The starting design is an antibody Fv that sits across the strands and loops of OR494, a synthetic protein. All structures and binding effects described here come from computer prediction, not laboratory tests.

Target: MEMDIRFRGDDLEALLKAAIEMIKQALKFGATITLSLDGNDLEIRITGVPEQVRKELAKEAERLAKEFGITVTRTIRGSWSLEHHHHHH

Starting design: VH: EVQLVESGGGLVQPGGSLRLSCAASEFPLSKKQVSWVRQAPGKGLEWVSVIKQLGNTYYADSVKGRFTISRDNSKNTLYLQMNSLRAEDTGVYYCARYYNVYIDYWGQGTLVTVSS VL: DIQMTQSPSSLSASVGDRVTITCQASQDIQKVLNWYQQKPGKAPKLLIFDASNLYTGVPSRFSASGSGTDFTFTISSLQPEDIATYYCHQNFDRLQTFGQGTRLEIK

The two are predicted to dock like this:
């Protein structure tokens, strides 16, 4: 059970601040977290959280994006998201 | 107010080269993503290339290997080096600034004509 | 590459008409789609970002909706100054693409 959130933003500090808040929330549930930064895209892969928590984290990502002036460009609440996009690299 | 001013367009023969410039004012290029977007006469918009604020570059397949996007942060100027030009590269070239995922400011464009 | 298919290619309508333009993406781009207006001889300008959000200073007769692959742009009551070509733009992945444009004319 995994989730992927991608932020895109012009300000690296804003991206990192949003990521830190997402990490804090996910760790309350014992999640495993992977971060990937590529250009101005920051991806957060979160595993080990139930569906209700994934819904809450998706809402939190949108709230943080608004707060820090960045954009959520992808939200996936399933197990296959990153495999389908890897070919485009 | 934010301004983007393109220059360097002109008439060039196929196989030739041209360098476009885009002078930015009221914001530092080093902190923004900026693109070149072109438009052939009577046709639609075509994204050409972007340089991200941290320096990563990406190109449309139609120009990859022939065009190079770059910037000079000390002059606050974006460049497009166009080599091996073809007739289908003819068009107006716009400089475009992003906010996150959308373009919020466009220049007025500079015309490139590739013709014998 | 993500291809954007815009419909119709051109359109004539009367002042006061409701105008609808669509874009289809060749794959799921969630909501990362923007709409631009280009008047003859001018650079494009942003109208709508993130599928549905009106940019600052854009009149409220403009609206848009959609997510995934199907997107709709609407002018609720066409005005003479809305004569332009309209473009959708995806910026979901590294390679960006525009729709081919919809040229809007007044009858």
């Amino acid at each position: 059970m995994e989730m992927d959130i991608r932020f895109r933003g012009d300000d690296l500090e804003a991206l990192l601040k949003a990521a830190i808040e997402m990490i804090k929330q996910a760790l309350k549930f014992g999640a495993t977290i992977t971060l990937s930064l590529d250009g101005n895209d920051l991806e957060i892969r979160i595993t080990g959280v139930p569906e209700q928590v994934r819904k809450e984290l998706a809402k939190e990502a949108e709230r943080l994006a608004k707060e820090f002036g960045i954009t959520v460009t992808r939200t996936i609440r399933g197990s296959w998201s990153l495999e389908h996009h890897h070919h485009h690299h | 107010e934010v301004q983007l001013v393109e220059s360097g367009g002109g008439l060039v023969q196929p196989g030739g080269s041209l360098r476009l410039s885009c002078a930015a004012s009221e914001f530092p290029l080093s902190k923004k993503q900026v693109s070149w977007v072109r438009q052939a006469p009577g046709k639609g918009l075509e994204w050409v290339s972007v340089i991200k604020q941290l320096g990563n570059t990406y190109y449309a397949d139609s120009v990859k290997g022939r065009f190079t996007i770059s910037r000079d942060n000390s002059k606050n100027t974006l460049y497009l080096q166009m080599n091996s030009l073809r007739a289908e590269d003819t068009g107006v070239y716009y400089c475009a600034r992003y906010y996150n995922v959308y373009i919020d400011y466009w220049g007025q464009g500079t015309l490139v004509t590739v013709s014998s | 590459d993500i291809q954007m298919t815009q419909s119709p290619s051109s359109l004539s309508a009367s002042v006061g008409d409701r105008v609808t333009i669509t874009c289809q993406a060749s794959q799921d781009i969630q909501k990362v789609l923007n709409w631009y207006q280009q008047k003859p001889g001018k650079a494009p300008k942003l109208l709508i970002f993130d599928a549905s959000n009106l940019y600052t200073g854009v009149p409220s007769r403009f609206s848009a909706s959609g997510s995934g692959t199907d997107f709709t742009f609407t002018i609720s009551s066409l005005q003479p100054e809305d004569i332009a070509t309209y473009y959708c733009h995806q910026n979901f992945d590294r390679l960006q693409t525009f729709g081919q444009g919809t040229r809007l004319e007044i009858k």

Numbering is sequential along each chain. H: marks the binder's heavy chain, L: its light chain, and unprefixed residues belong to the target.

CDR-H1 and CDR-H2 face the loops carrying Asp10 and Asn40, while CDR-H3 reaches Gly69 and Thr71. The light chain lies along the strands, hydrogen bonding through its CDR-L3 backbone to Arg6 and Arg8. Each step mutates the baseline, the best design so far.

How does the variant with H:L54M, L:V32H and L:F92N stack up against the baseline?

Prediction: far behind it. In the baseline, H:Leu54 grazes Gly39, L:Val32 rests on Thr73, and L:Phe92 lies against Arg74. Making both light-chain side chains polar may spoil that fit, but the variant cannot be placed reliably, so its contacts are unknown.

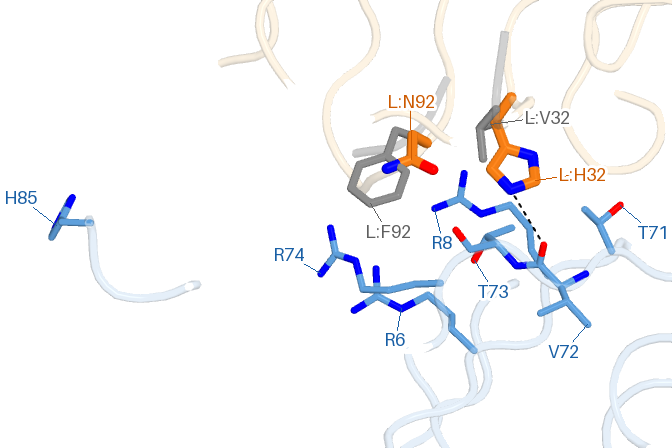
L:F92N and L:V32H near Arg6, Arg8, Thr73 and Arg74, with old side chains gray, new ones orange and target residues blue. The close-ups each come from a single predicted structure, whose polar contacts are dashed; the text goes by what most predictions agree on, which may be fewer bonds.

What binding outcome is expected from H:V101R with L:N91F?

Prediction: likely severely impaired. H:Val101 touches Arg8 and Thr71, and L:Asn91 hydrogen bonds to Arg8. No dependable complex emerges, perhaps because the mutations bring bulk and a like charge up to Arg8.

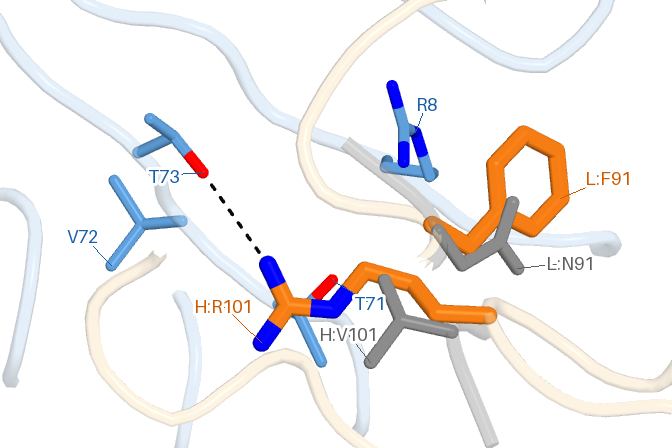
H:V101R and L:N91F beside Arg8, Thr71 and Thr73.

Is binding enhanced by H:K52Y with H:Y99R?

Prediction: no, diminished. In CDR-H2, H:Tyr52 removes a positive charge near Arg8 but gives up the lysine's hydrogen bond to Asn40. H:Arg99 keeps the bond to the Gly69 backbone and adds a salt bridge to Asp10. Nearby, H:Gln33 loses its bond to Asn40, and H:Gln53 trades Gly9 for Asn40. The lost bonds may outweigh the better-matched charges.

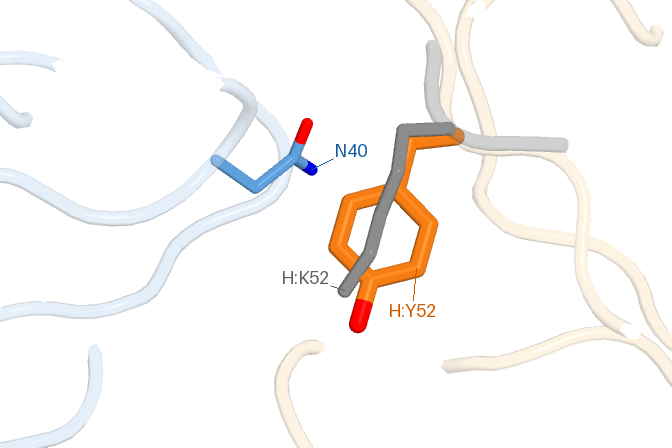
H:K52Y beside Asn40.

Should you prioritize H:N100T, L:V32I and L:F92L together?

Prediction: no, binding falls sharply. H:Asn100 links Asp10, Gly69 and Thr71 through hydrogen bonds that a shorter, branched threonine may not reproduce. The other mutations reshape the surfaces facing Thr73 and Arg74. With the variant's placement uncertain, any of them could be responsible.

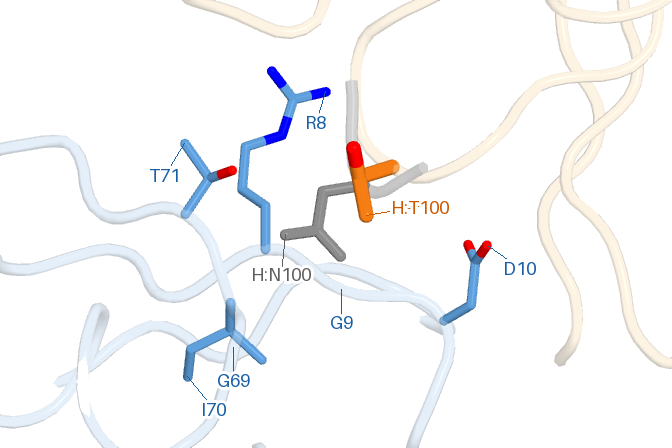
H:N100T among Asp10, Gly69, Ile70 and Thr71.

Could L:N91S with L:F92Y weaken the interaction?

Prediction: unlikely; the pair should strengthen it. L:Ser91 drops asparagine's side-chain bond to Arg8 but keeps the backbone one. L:Tyr92 preserves the backbone bonds to Arg6 and Arg8 and the contact with Arg74, to which it now also hydrogen bonds. A ring bearing a hydroxyl plausibly suits arginine's long stem and polar tip, though neither mutation is tested alone. H:Gln33 loses some contact with Asp10 and Asn40. Both mutations join the baseline.

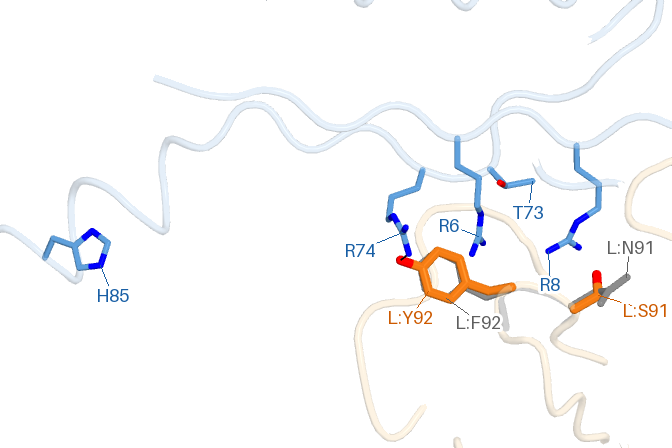
L:F92Y and L:N91S beside Arg6, Arg8 and Arg74.

Does H:Q53L with H:N56I improve or worsen binding?

Prediction: neither; it looks neutral. H:Leu53 gives up glutamine's bonds to the Gly9 and Asp10 backbone and nestles against Asp10, Gly39 and Asn40. H:Ile56 exchanges a bond to Asp38 for contact with Gly39. Nonpolar contact seems to offset the lost bonds, and the baseline stays.

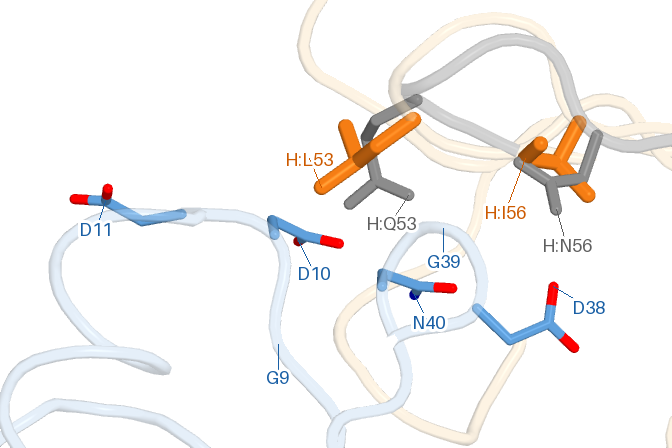
H:Q53L and H:N56I near Gly9, Asp10, Asp38, Gly39 and Asn40.

Where do H:K31Y and H:V101E leave binding relative to the baseline?

Prediction: far behind. H:Tyr31 only brushes Asp10, as the lysine does. H:Glu101 touches Arg8 and hydrogen bonds to Thr71 but forms no salt bridge. The binder shifts, gaining contacts at Leu37 and Asp38 while losing bonds to Gly9, Asp10 and Asn40. Glutamate may be too long for the space valine fills.

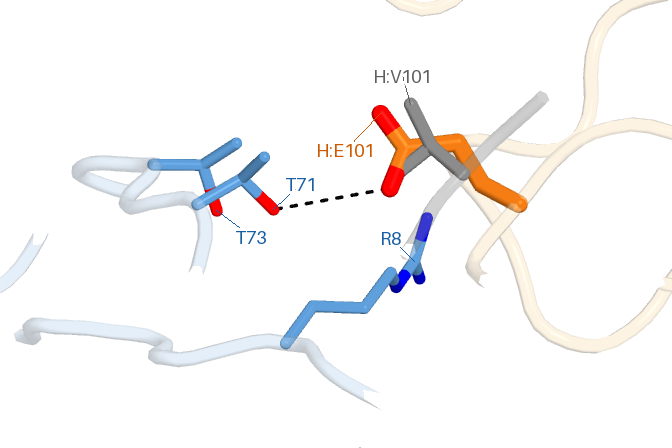
H:V101E beside Arg8, Thr71 and Thr73.

What should we expect from H:K32T, H:Y99F and L:Q30N?

Prediction: binding is likely much impaired. Threonine cannot form H:Lys32's salt bridge to Asp10, phenylalanine lacks the hydroxyl H:Tyr99 can offer Gly69, and asparagine may fall short of L:Gln30's reach to the Thr75 backbone. The complex is too uncertain to show which matters.

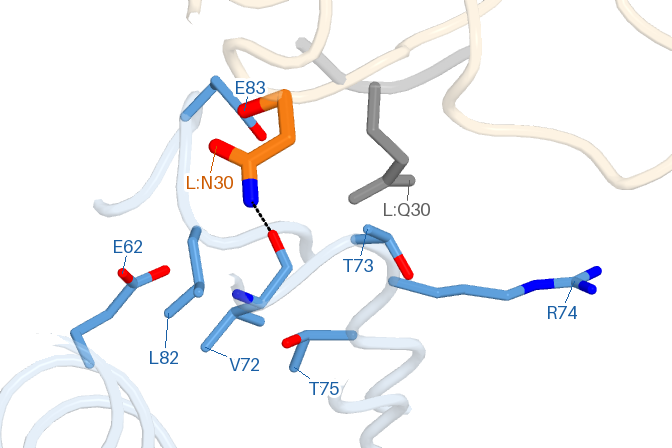
L:Q30N near Thr73, Arg74 and Thr75.

Do H:Q53L and H:Y58D enhance binding?

Prediction: no, it is essentially unaltered. H:Leu53 again sheds the bonds to Gly9 and Asp10, this time leaning on Asn40 and bonding to it through its backbone. In CDR-H2, H:Asp58 loses tyrosine's bond to Asp38, and H:Gln33 and H:Lys52 lose theirs to Asn40. This polar network appears negotiable. The baseline stays.

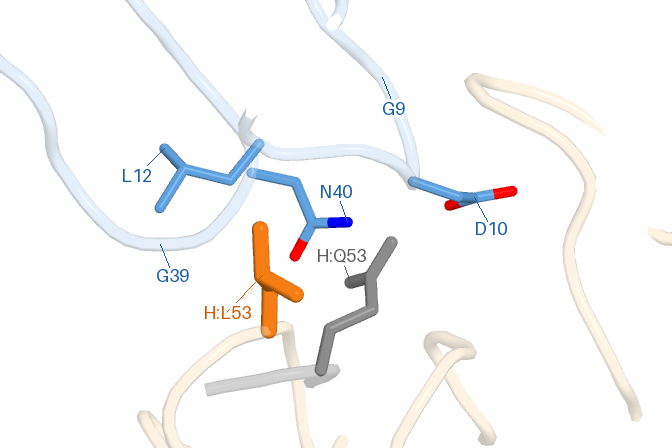
H:Q53L near Gly9, Asp10, Gly39 and Asn40.

Is H:N56I with H:V101T worth prioritizing?

Prediction: yes, binding rises. H:Ile56 gives up the bond to Asp38 and only skims Asp38 and Gly39, while H:Gln53 loses its bond to Gly9. H:Thr101 touches Arg8 and Thr71 just as valine does. Threonine keeps valine's shape and may better suit these polar neighbors, but the contacts do not explain the gain. Both mutations are carried forward.

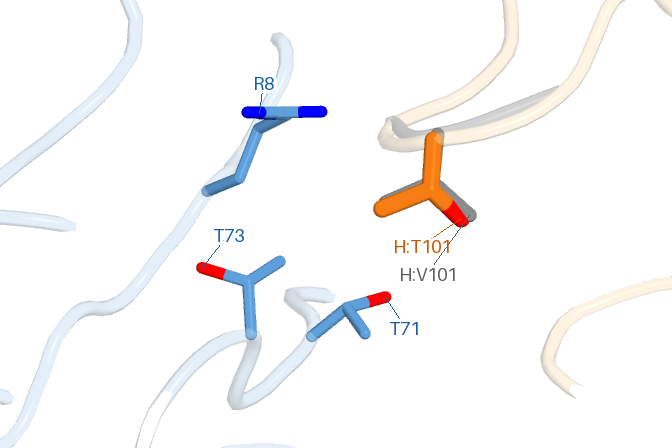
H:V101T next to Arg8, Thr71 and Thr73.

Might H:Y99G with L:V32A weaken the interaction?

Prediction: yes, probably greatly. Glycine removes the side chain that reaches Gly69 and may loosen CDR-H3, while alanine offers Thr73 less surface than valine. These are inferences, since no trustworthy arrangement is found.

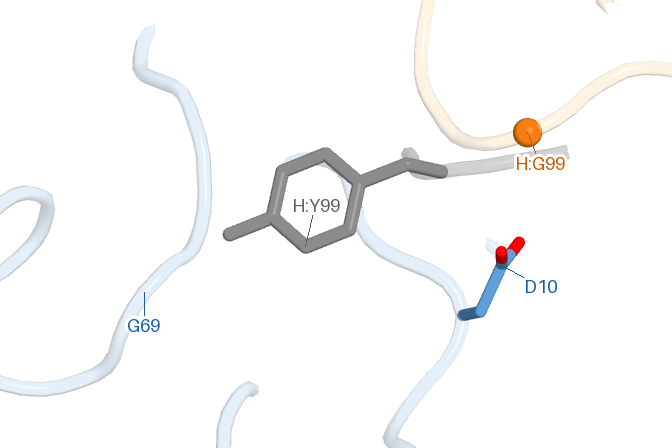
H:Y99G with Asp10 and Gly69.

Taken together, do H:L29I, H:Q53L and H:Y58D improve or worsen binding?

Prediction: they improve it. H:Leu53 trades its predecessor's bonds to Asp10 for hydrophobic contact with Leu12 and a backbone bond to Asn40. H:Asp58 gives up the bond to Asp38, and position H:29 in CDR-H1 has no lasting target contact before or after. H:Ile56 settles onto Gly39, H:Gln33 switches its hydrogen bond from Asn40 to Asp10, and H:Lys52 loses its hold on Asn40.

H:Q53L with H:Y58D looks neutral on the earlier baseline, so the gain may depend on H:Ile29 or on the mutations adopted since. All three are kept.

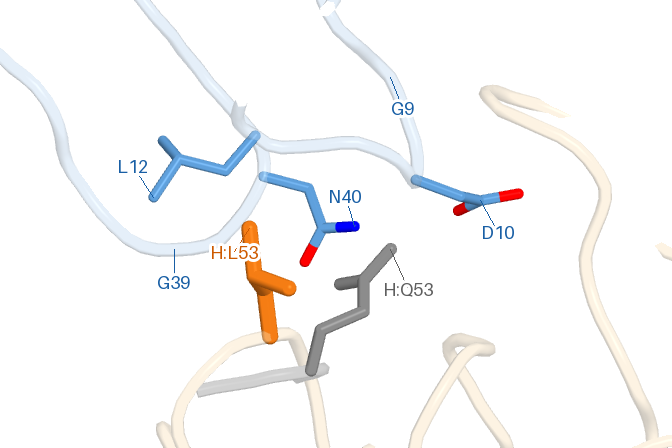
H:Q53L near Asp10, Leu12 and Asn40.

How does the variant with H:L53N, H:N100Y and L:Y92F compare with the baseline?

Prediction: far behind it. Asparagine is a poor partner for Leu12, a tyrosine may crowd the site where H:Asn100 bonds to Gly69 and Thr71, and L:Phe92 lacks a hydroxyl beside the arginines. The variant's position is unresolved, so these remain possibilities.

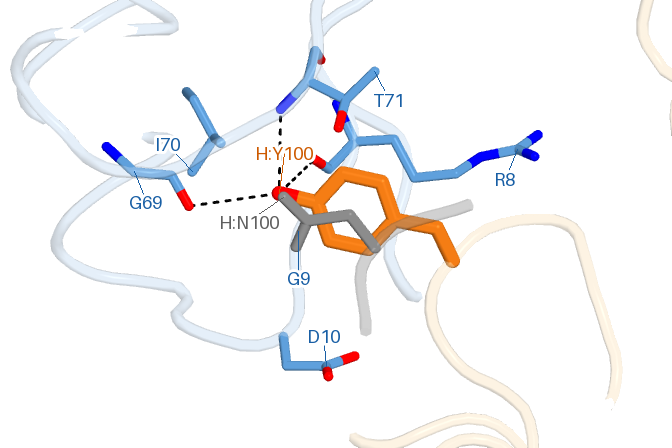
H:N100Y among Asp10, Gly69, Ile70 and Thr71.

What is the expected outcome of H:K52P with L:Y92F?

Prediction: likely heavily impaired. H:Pro52 meets Gly39, whereas the lysine just grazes Asn40. L:Phe92 keeps its backbone bonds and the Arg74 contact but no longer lies against Arg6. H:Gln33 loses its bond to Asp10 and H:Ile56 leaves Gly39, while other heavy-chain residues gain contact with Asp10 and Leu12. Proline may distort CDR-H2, though its effect cannot be separated from that of the missing hydroxyl.

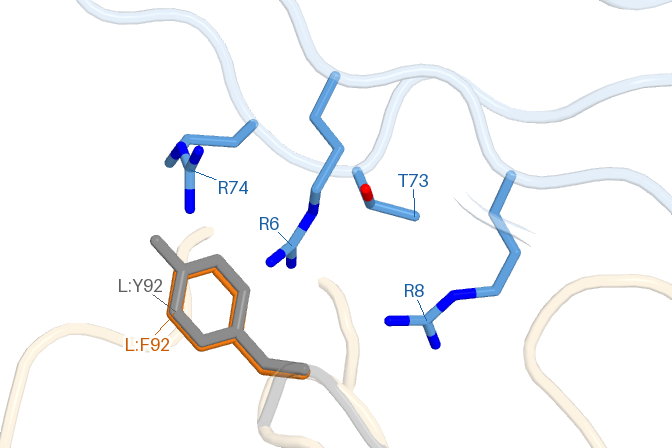
L:Y92F beside Arg6, Arg8 and Arg74.

Is binding enhanced by H:Q33Y, H:I56T and L:Q30I?

Prediction: no, greatly diminished. Tyrosine may be too bulky for H:Gln33's place between Asp10 and Asn40, threonine offers Gly39 less surface, and isoleucine's side chain cannot bond to Thr75. The model yields no credible complex in which to check this.

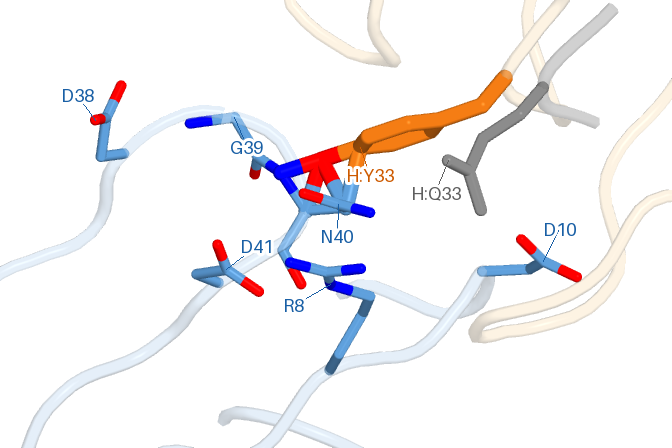
H:Q33Y near Asp10 and Asn40.

Should H:N100F, H:T101E and L:Q30H be a priority?

Prediction: no, binding drops steeply. Phenylalanine cannot make H:Asn100's side-chain hydrogen bonds, glutamate adds length and charge beside Thr71, and histidine may miss the Thr75 backbone. This variant has no reliable placement, so the cause is open.

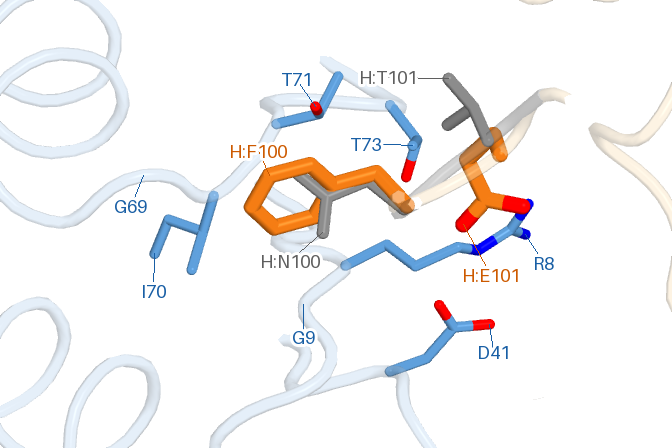
H:N100F and H:T101E near Arg8, Gly69 and Thr71, with the variant laid onto the earlier design's pose.

The best design overall carries H:L29I, H:Q53L, H:N56I, H:Y58D, H:V101T, L:N91S and L:F92Y. It is predicted to bind far better than the start, with a confidently modelled interface.

Final design: VH: EVQLVESGGGLVQPGGSLRLSCAASEFPISKKQVSWVRQAPGKGLEWVSVIKLLGITDYADSVKGRFTISRDNSKNTLYLQMNSLRAEDTGVYYCARYYNTYIDYWGQGTLVTVSS VL: DIQMTQSPSSLSASVGDRVTITCQASQDIQKVLNWYQQKPGKAPKLLIFDASNLYTGVPSRFSASGSGTDFTFTISSLQPEDIATYYCHQSYDRLQTFGQGTRLEIK

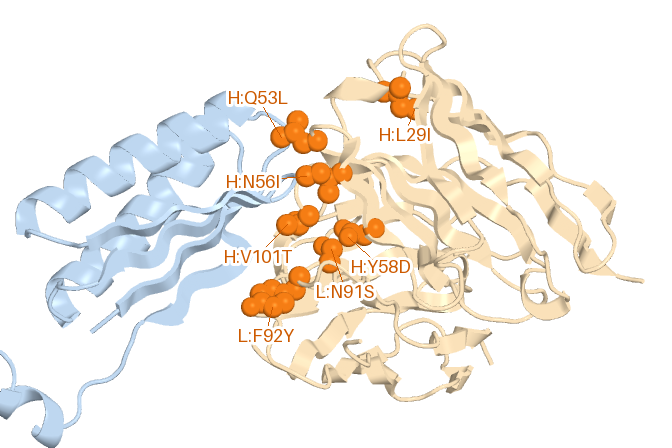
The whole final complex, with the target pale blue, the binder pale orange and side chains that differ from the start as orange spheres.

What does this target want from a binder? Because mutations come in groups, the lessons about single positions are tentative. Along the strands, the predictions favor CDR-L3 backbone bonds to Arg6 and Arg8, with a small serine at L:91 and a tyrosine at L:92 lying against Arg6 and Arg74. They also favor keeping L:Val32 on Thr73 and L:Gln30 within reach of Thr75.

In CDR-H3, they favor hydrogen bonds from H:Tyr99 and H:Asn100 to the Gly69 backbone and from H:Asn100 to Thr71, with a compact, uncharged residue such as threonine at H:101. Asp10 is best served by H:Lys32 and H:Gln33, while CDR-H2 can be more hydrophobic, with H:Leu53 on Leu12 and H:Ile56 on Gly39. The bonds from H:56 and H:58 to Asp38 look dispensable.

The predictions argue against replacing H:Asn100, putting long charged side chains at H:101, placing proline at H:52, or stripping away the polar groups that reach Asp10, Gly69 and Thr75.